Exploring mutations in a nanobody against a VWA domain-containing protein

The target is a VWA domain-containing protein from Nocardioides.

Target sequence, possibly a single domain: LAASASHAALWGRTNYGRVFTKFAEQHADALGPKTTLLILGDARSNYSDLHEDTLKQLAGSVKRSFWLNPEHERNWGTGDSAAPTYGEIVRMIECRNLNQLSEFVHELAW

Starting nanobody, numbered sequentially along the chain: QVQLVESGGRLVQTGGSLRLSCAASGDTSNALTMGWFRQAPGKEREFVAAIDLSSGTTYYADSVAGRFTISRDNAKNTVALQMNSLKPEDTAIYYCAAPSSISPLIFVIYWGQGTQVTVSS

Here is the predicted structure of the unmutated complex.
């Protein structure tokens, strides 16, 4: 899980709307009422179409969903950050270091 | 989709031992780890132990280190939790979990239904 989070942090800015629509098209059957959906990324969209309805669809298909964001919460909503918008749909959690990741593992426990 | 089924939970005395098992079925090819969480009544669910499916590296919560051992059995689709020196504080529902990487940036965590472990004094 930690290694996967590190890989996500290396990707930089992403067209999140496209990620969500591709996932919905290709992997919707991976989701179910006993699953947790976890999204990694800084939510910086480079002003692309956000596809909020698709994200709502994905979140509604699972028991719980979380978004781990490696940016400091003070920077959410600055520039091309869609963190406030996506955060209304999926619980957005600041995860900048190993201590915060450890705290998130505790949150997975409920 | 991955289905996880836990087994082995029962009532044991303080100082006793118990082995839990978690069987995974379905498409397990994307699973990164398998592990155990537990939830005591009125408490938050907490991490117990995990095993990385590629490396075999094991991880334990401080509260169980030295007493619990996680392992894969020969079938690879089953993990076990050997619990020794059990204490009343270990009483909980134990849940199996399998975090899986489905696509870049998106992970899905599959959960089992849980198995009850009760440790009497």
């Amino acid at each position: 899980l930690a290694a996967s989070a590190s890989h996500a942090a290396l990707w930089g800015r992403t067209n999140y709307g496209r990620v969500f629509t591709k996932f919905a098209e290709q992997h919707a059957d991976a989701l179910g009422p006993k699953t947790t959906l976890l999204i990694l990324g800084d939510a910086r969209s480079n002003y692309s179409d956000l596809h909020e309805d698709t994200l709502k669809q994905l979140a509604g298909s699972v028991k719980r969903s979380f978004w781990l964001n490696p940016e400091h919460e003070r920077n959410w909503g600055t520039g091309d950050s869609a963190a406030p918008t996506y955060g209304e749909i999926v619980r957005m959690i600041e995860c900048r270091n190993l201590n915060q990741l450890s705290e998130f593992v505790h949150e997975l426990a409920w | 989709q991955v289905q996880l089924v836990e087994s082995g939970g029962r009532l044991v005395q303080t100082g006793g031992s118990l082995r839990l098992s978690c069987a995974a079925s379905g498409d397990t090819s994307n699973a990164l780890t398998m592990g155990w969480f537990r939830q005591a009544p009125g408490k938050e669910r907490e991490f117990v132990a995990a095993i990385d499916l590629s490396s075999g590296t094991t991880y334990y919560a401080d509260s169980v280190a030295g007493r619990f051992t996680i392992s894969r059995d020969n079938a690879k689709n089953t993990v076990a939790l050997q619990m020794n020196s059990l204490k009343p504080e270990d009483t909980a529902i134990y849940y199996c979990a399998a975090p899986s990487s489905i696509s870049p940036l998106i992970f899905v965590i599959y959960w089992g239904q849980g198995t009850q472990v009760t440790v009497s004094s």

All structures and binding effects here are model predictions, and experiments might show something different.

What happens if the nanobody takes S103E and I106L, both in its CDR3 loop?

Result: The pair is expected to hurt. S103 only grazes target F23 and H27, whereas E103 packs against both, hydrogen-bonds to that histidine and forms a salt bridge with target K22. L106 keeps the isoleucine's contacts with target V19 and F23 and adds target I39, while nanobody I102 loses target A30. The gains do not explain the setback, though leucine's different branching may fit less well. The starting sequence remains the working design, on which the next mutant is built.

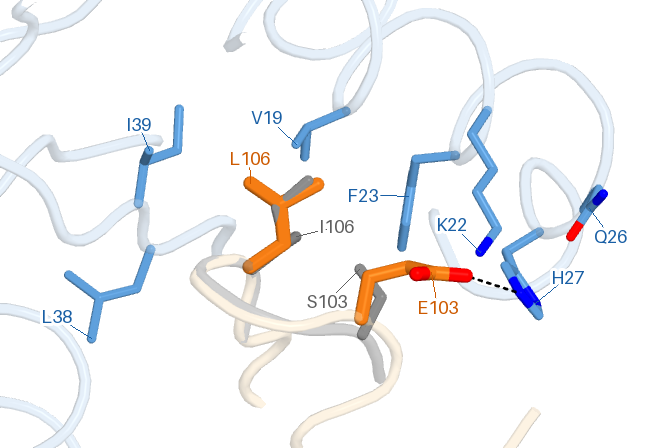
S103E and I106L near target V19, K22, F23 and H27, with old side chains gray, new ones orange and target residues blue. Dashes in these pictures mark polar contacts in a single prediction; the text goes by what most predictions agree on, which may be fewer bonds.

How does CDR3 respond to L105F and I109M?

Result: This mutant is also expected to hurt. L105 touches target T14, and the larger F105 reaches target W11, Y16 and V19 as well. M109 gives up the isoleucine's packing against target T36 and L108, although both positions keep their backbone hydrogen bonds. The flexible methionine may cost more than the ring gains, or the ring itself may be unwelcome.

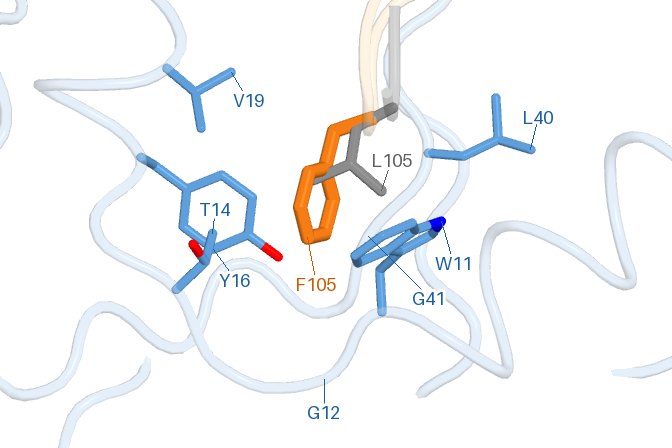
L105F beside target W11, T14, Y16 and V19.

What about T33V in CDR1 together with V108A in CDR3?

Result: Little change is expected, and the working design stays. Position 33 has no lasting target contact either way. V108 rests against target T35, while the smaller alanine only brushes target A30, L31, T35 and T36. Elsewhere in the nanobody, F107 gains target L1 and L105 loses target T14.

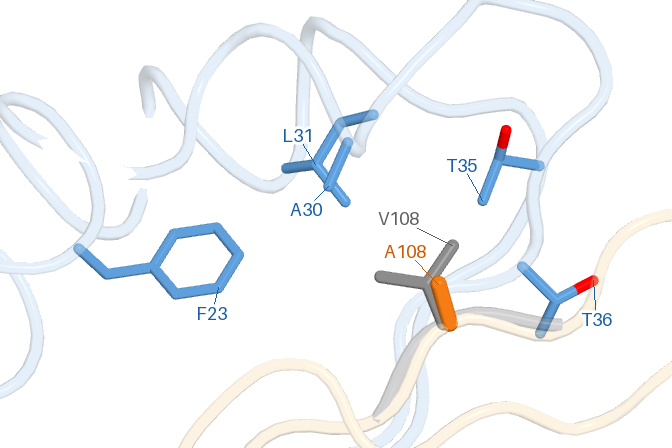
V108A among target A30, L31, T35 and T36.

Suppose CDR2 takes D52R and CDR3 takes L105G. Which way does the prediction move?

Result: These mutations are expected to help, and both enter the working design. Glycine gives up the leucine's contact with target T14, but keeps the backbone hydrogen bond to target L40 and adds one to target A8. R52 lightly touches target A3 and S4, where the aspartate had no steady partner. Nanobody F107 also gains target A8, and nanobody P99 gains target L1. Removing the side chain at 105 plausibly lets the backbone settle closer, although the charge reversal at 52 may contribute.

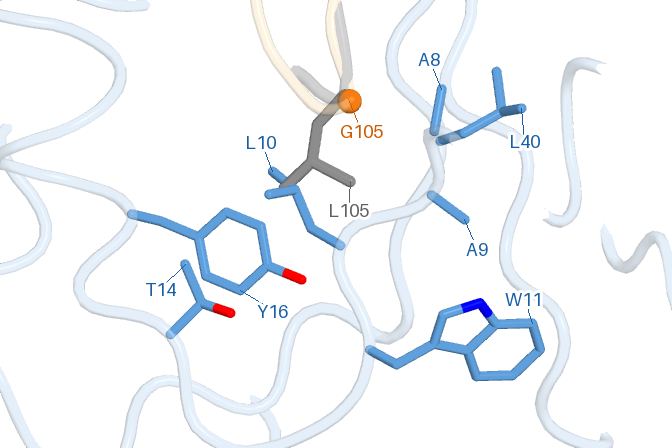
L105G near target A8, T14 and L40.

How do leucines fare in CDR3, as I106L and V108L?

Result: They are expected to hurt badly. I106 now lies against target V19, F20 and F23, on a helix, and leucine trades target F20 for I39. L108 extends beyond the valine's partner, target T35, to target F23, A30, L31 and L37. Nanobody W111 gains a backbone bond to target K34, but target A30 loses both its packing with nanobody I102 and its hydrogen bond from nanobody Y110. Extra bulk may be displacing useful neighbors.

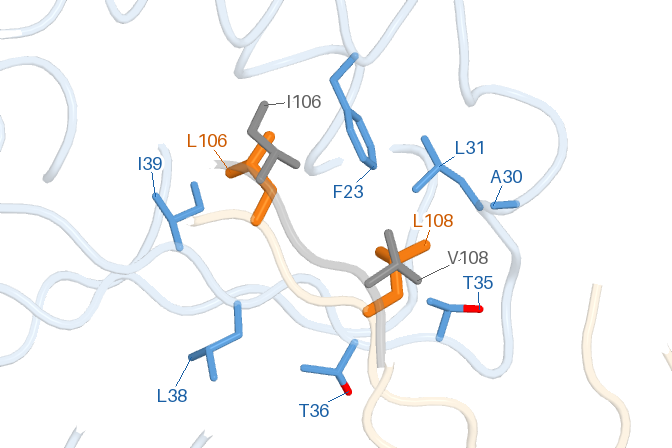
I106L and V108L with target F23, A30, L31, T35 and I39.

What if T33V is paired with P99L in CDR3?

Result: The combination is expected to help, so the working design now carries T33V, D52R, P99L and L105G. The contacts do not explain why. Position 33 still has no steady partner, and L99 loses the proline's contact with target L1. Replacing proline could free the loop's backbone, but that is an inference, and neither mutation is tested alone.

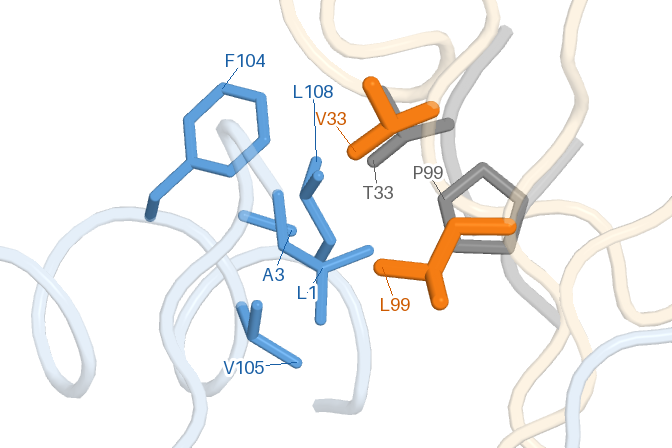
P99L and T33V, with target L1, A3 and V105 in view.

Does it matter if CDR3 is trimmed by S103A and V108A?

Result: It is expected to make little difference, and neither mutation is kept. A103 packs against target F23, which serine only skims, and nanobody Q1 picks up packing with target A30. A108 again exchanges firm contact with target T35 for several faint ones, suggesting that a smaller side chain is tolerated here.

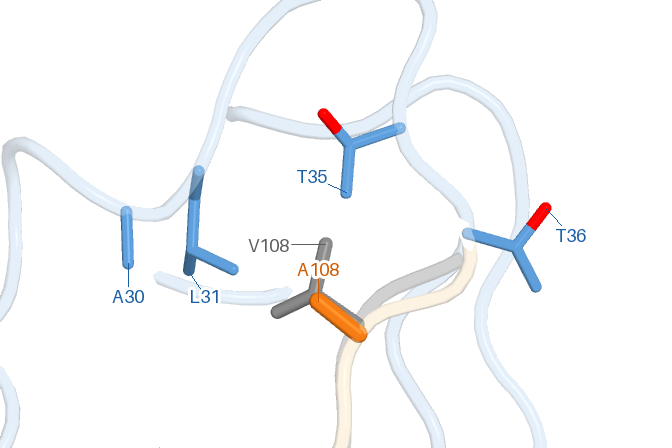
V108A facing target A30, L31, T35 and T36.

What comes of T57S in CDR2 plus S101F in CDR3?

Result: Predicted binding stays about level, leaving the working design as it is. Neither residue at 57 holds a target contact. F101, unlike the serine, reaches target A8, and nanobody framework residues F37 and R45 meet target A109. Touching these small alanines seems to add little.

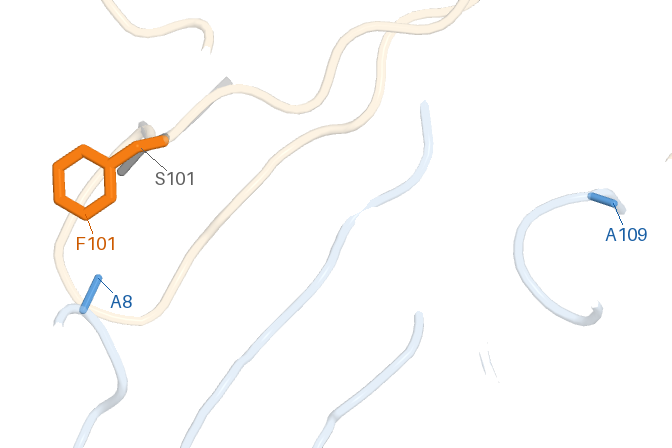
S101F shown with target A8 and A109.

And if serines enter CDR3, through G105S and F107S?

Result: This is expected to hurt severely, and the nanobody can no longer be placed reliably on the target. In the working design, G105 bonds to the backbone of target A8 and L40. F107 bonds to the backbone of target L38 and packs against target A5, A8, L38 and L40. A small polar serine probably cannot cover that nonpolar patch, and a side chain at 105 may compound the loss.

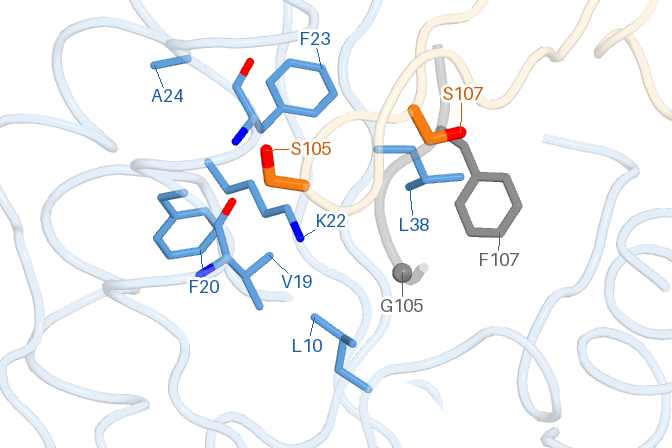
G105S and F107S, overlaid on the working design's pose, with target L10, V19, F23 and L38.

Where do L32H in CDR1 and S103L in CDR3 lead?

Result: They are expected neither to help nor to hurt appreciably, and are not carried forward. Position 32 makes no steady contact before or after. L103 packs against target K22, F23 and H27, well beyond the serine's light touch, and nanobody V108 gains target L31. However, nanobody G105 loses its bond to target A8, so gains and losses may cancel.

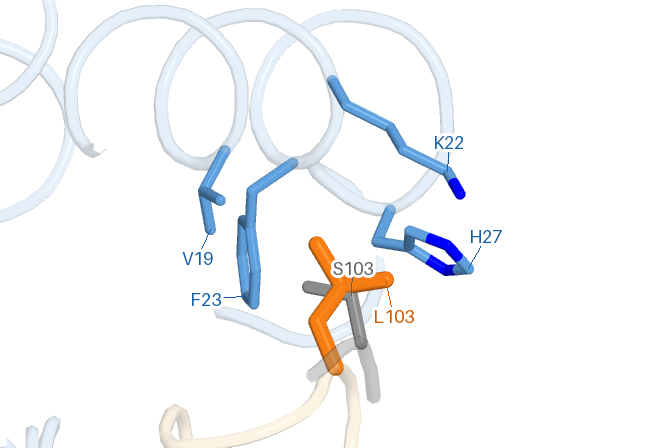
S103L alongside target K22, F23 and H27.

What do the conservative swaps L32I in CDR1 and I109V in CDR3 do?

Result: The expected effect is roughly neutral, so the working design stands. I32, like the leucine, has no stable partner. V109 preserves the backbone bond and packing with target T36 and adds target L38, while nanobody F37 and R45 reach target A109. Valine and isoleucine both branch at the beta carbon and favor extended backbones, which may be why either suits this target strand.

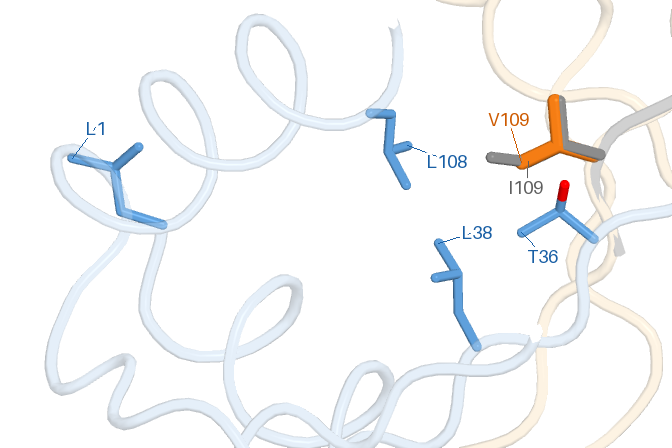
I109V next to target T36, L38 and L108.

How about R52Y in CDR2 with V108Q in CDR3?

Result: The mutant is expected to hurt a great deal, and no trustworthy bound arrangement emerges. R52 has no steady contact in the working design, whereas V108 sits against target T35. A longer, polar glutamine may fit poorly beside the target's nearby nonpolar residues, though a role for the tyrosine cannot be excluded.

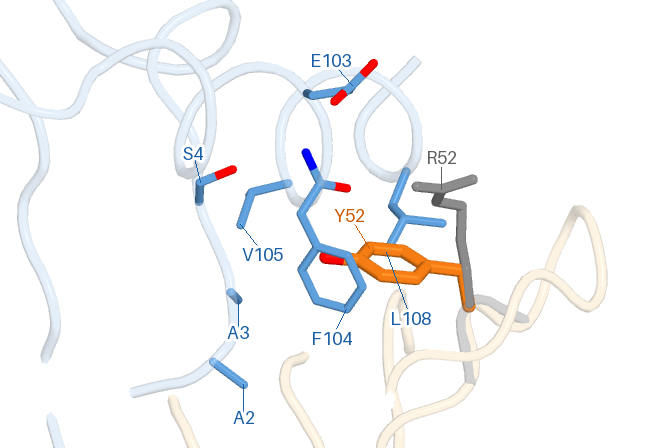
R52Y, superimposed on the working design's pose, near target A3, S4 and V105.

What follows from S54K in CDR2 and I106P in CDR3?

Result: Together they are expected to hurt sharply. Position 54 has no regular contact in either form. P106 keeps target F23 but exchanges target V19 and F20 for L37 and I39, and the nanobody shifts. Despite some new contacts elsewhere, its G105 loses the bonds to target A8 and L40, and its I102 loses target A30. Proline restricts the backbone and lacks an amide hydrogen, so it plausibly disrupts pairing with the target strand.

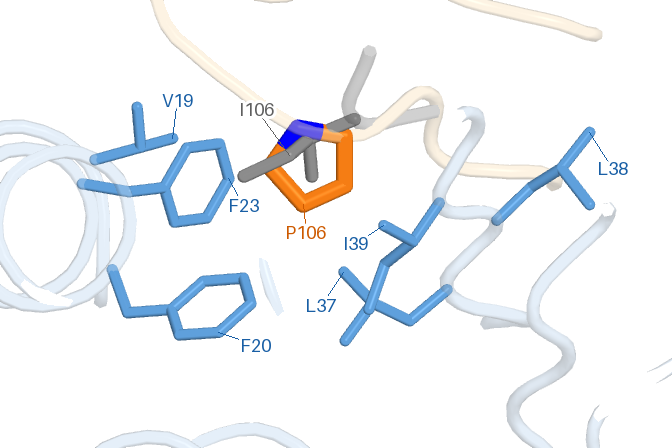
I106P amid target V19, F20, F23, L37 and I39.

What is the effect of I106M and V108H, both in CDR3?

Result: They are expected to hurt heavily, leaving the complex too uncertain for new contacts to be read. Flexible methionine replaces the isoleucine lying on target V19, F20 and F23, and a polar ring replaces the valine on target T35. As with the leucine pair, the inference is that at least one of these sites is particular about shape.

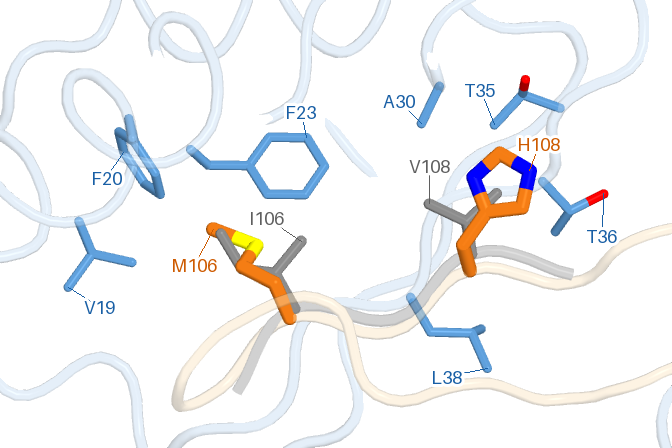
I106M and V108H near target V19, F20, F23 and T35.

How does the design fare with L99E and Y110F in CDR3?

Result: This pair is expected to hurt considerably. F110 still packs against target T35 but, lacking the tyrosine's hydroxyl, loses the hydrogen bond to the backbone of target A30. E99 touches target L1, which leucine does not. The nanobody moves, gaining a few contacts while its I102 loses target A30 and its G105 loses the bond to target A8. The missing hydroxyl, the new charge or both could be responsible.

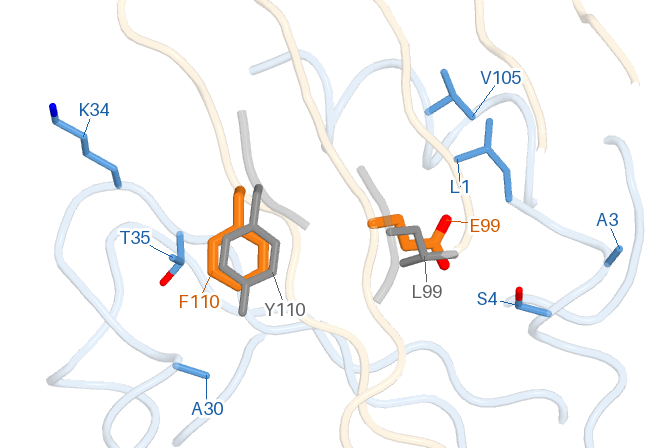
L99E and Y110F with target L1, A30 and T35.

What happens when CDR3 neighbors change together, as V108Y and I109S?

Result: The change is expected to hurt greatly, with no dependable placement on the target. V108 and I109 lie along target T35 and T36 in the working design. Tyrosine is probably too large for the valine's place, while serine would offer less packing and less preference for a strand than isoleucine.

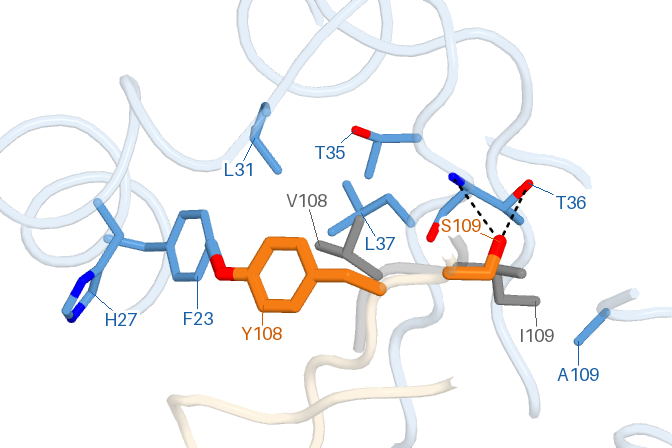
V108Y and I109S beside target L31, T35 and T36.

The best design overall carries T33V, D52R, P99L and L105G. It is predicted to bind far better than the starting nanobody, with a confidently modelled interface.

Final sequence: QVQLVESGGRLVQTGGSLRLSCAASGDTSNALVMGWFRQAPGKEREFVAAIRLSSGTTYYADSVAGRFTISRDNAKNTVALQMNSLKPEDTAIYYCAALSSISPGIFVIYWGQGTQVTVSS

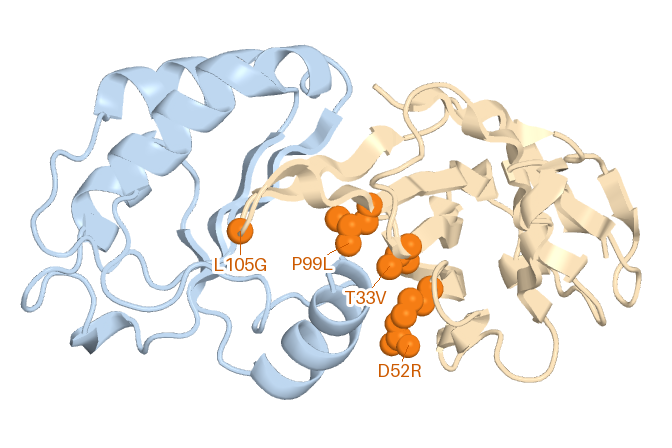
The final complex, with the target pale blue, the nanobody pale orange and side chains that differ from the start as orange spheres.

So what does this target want from a binder? The predictions favor a CDR3 that runs along the target's strand, with nanobody G105, F107 and I109 bonding backbone to backbone with target L40, L38 and T36, respectively. Nonpolar side chains flank this pairing: nanobody I102 and I106 cover the helical surface around target F23, and nanobody F107 covers target A5, A8, L38 and L40. Hydrogen bonds from nanobody Q1, Y110 and W111 complete the interface.

On the nanobody, the favored choices are glycine at 105, isoleucine at 106, phenylalanine at 107, a small valine or alanine at 108, isoleucine or valine at 109, and tyrosine at 110. V33, R52 and L99 belong to the favored design despite having no steady contacts. The predictions argue against larger residues at 108, replacing I106, serine at 107 or 109, and combining a negative charge at 99 with loss of the hydroxyl at 110. Because the mutations come in pairs, each preference is an inference. Added contacts alone are a poor guide here, and the predictions lean toward side chains that leave the backbone pairing undisturbed.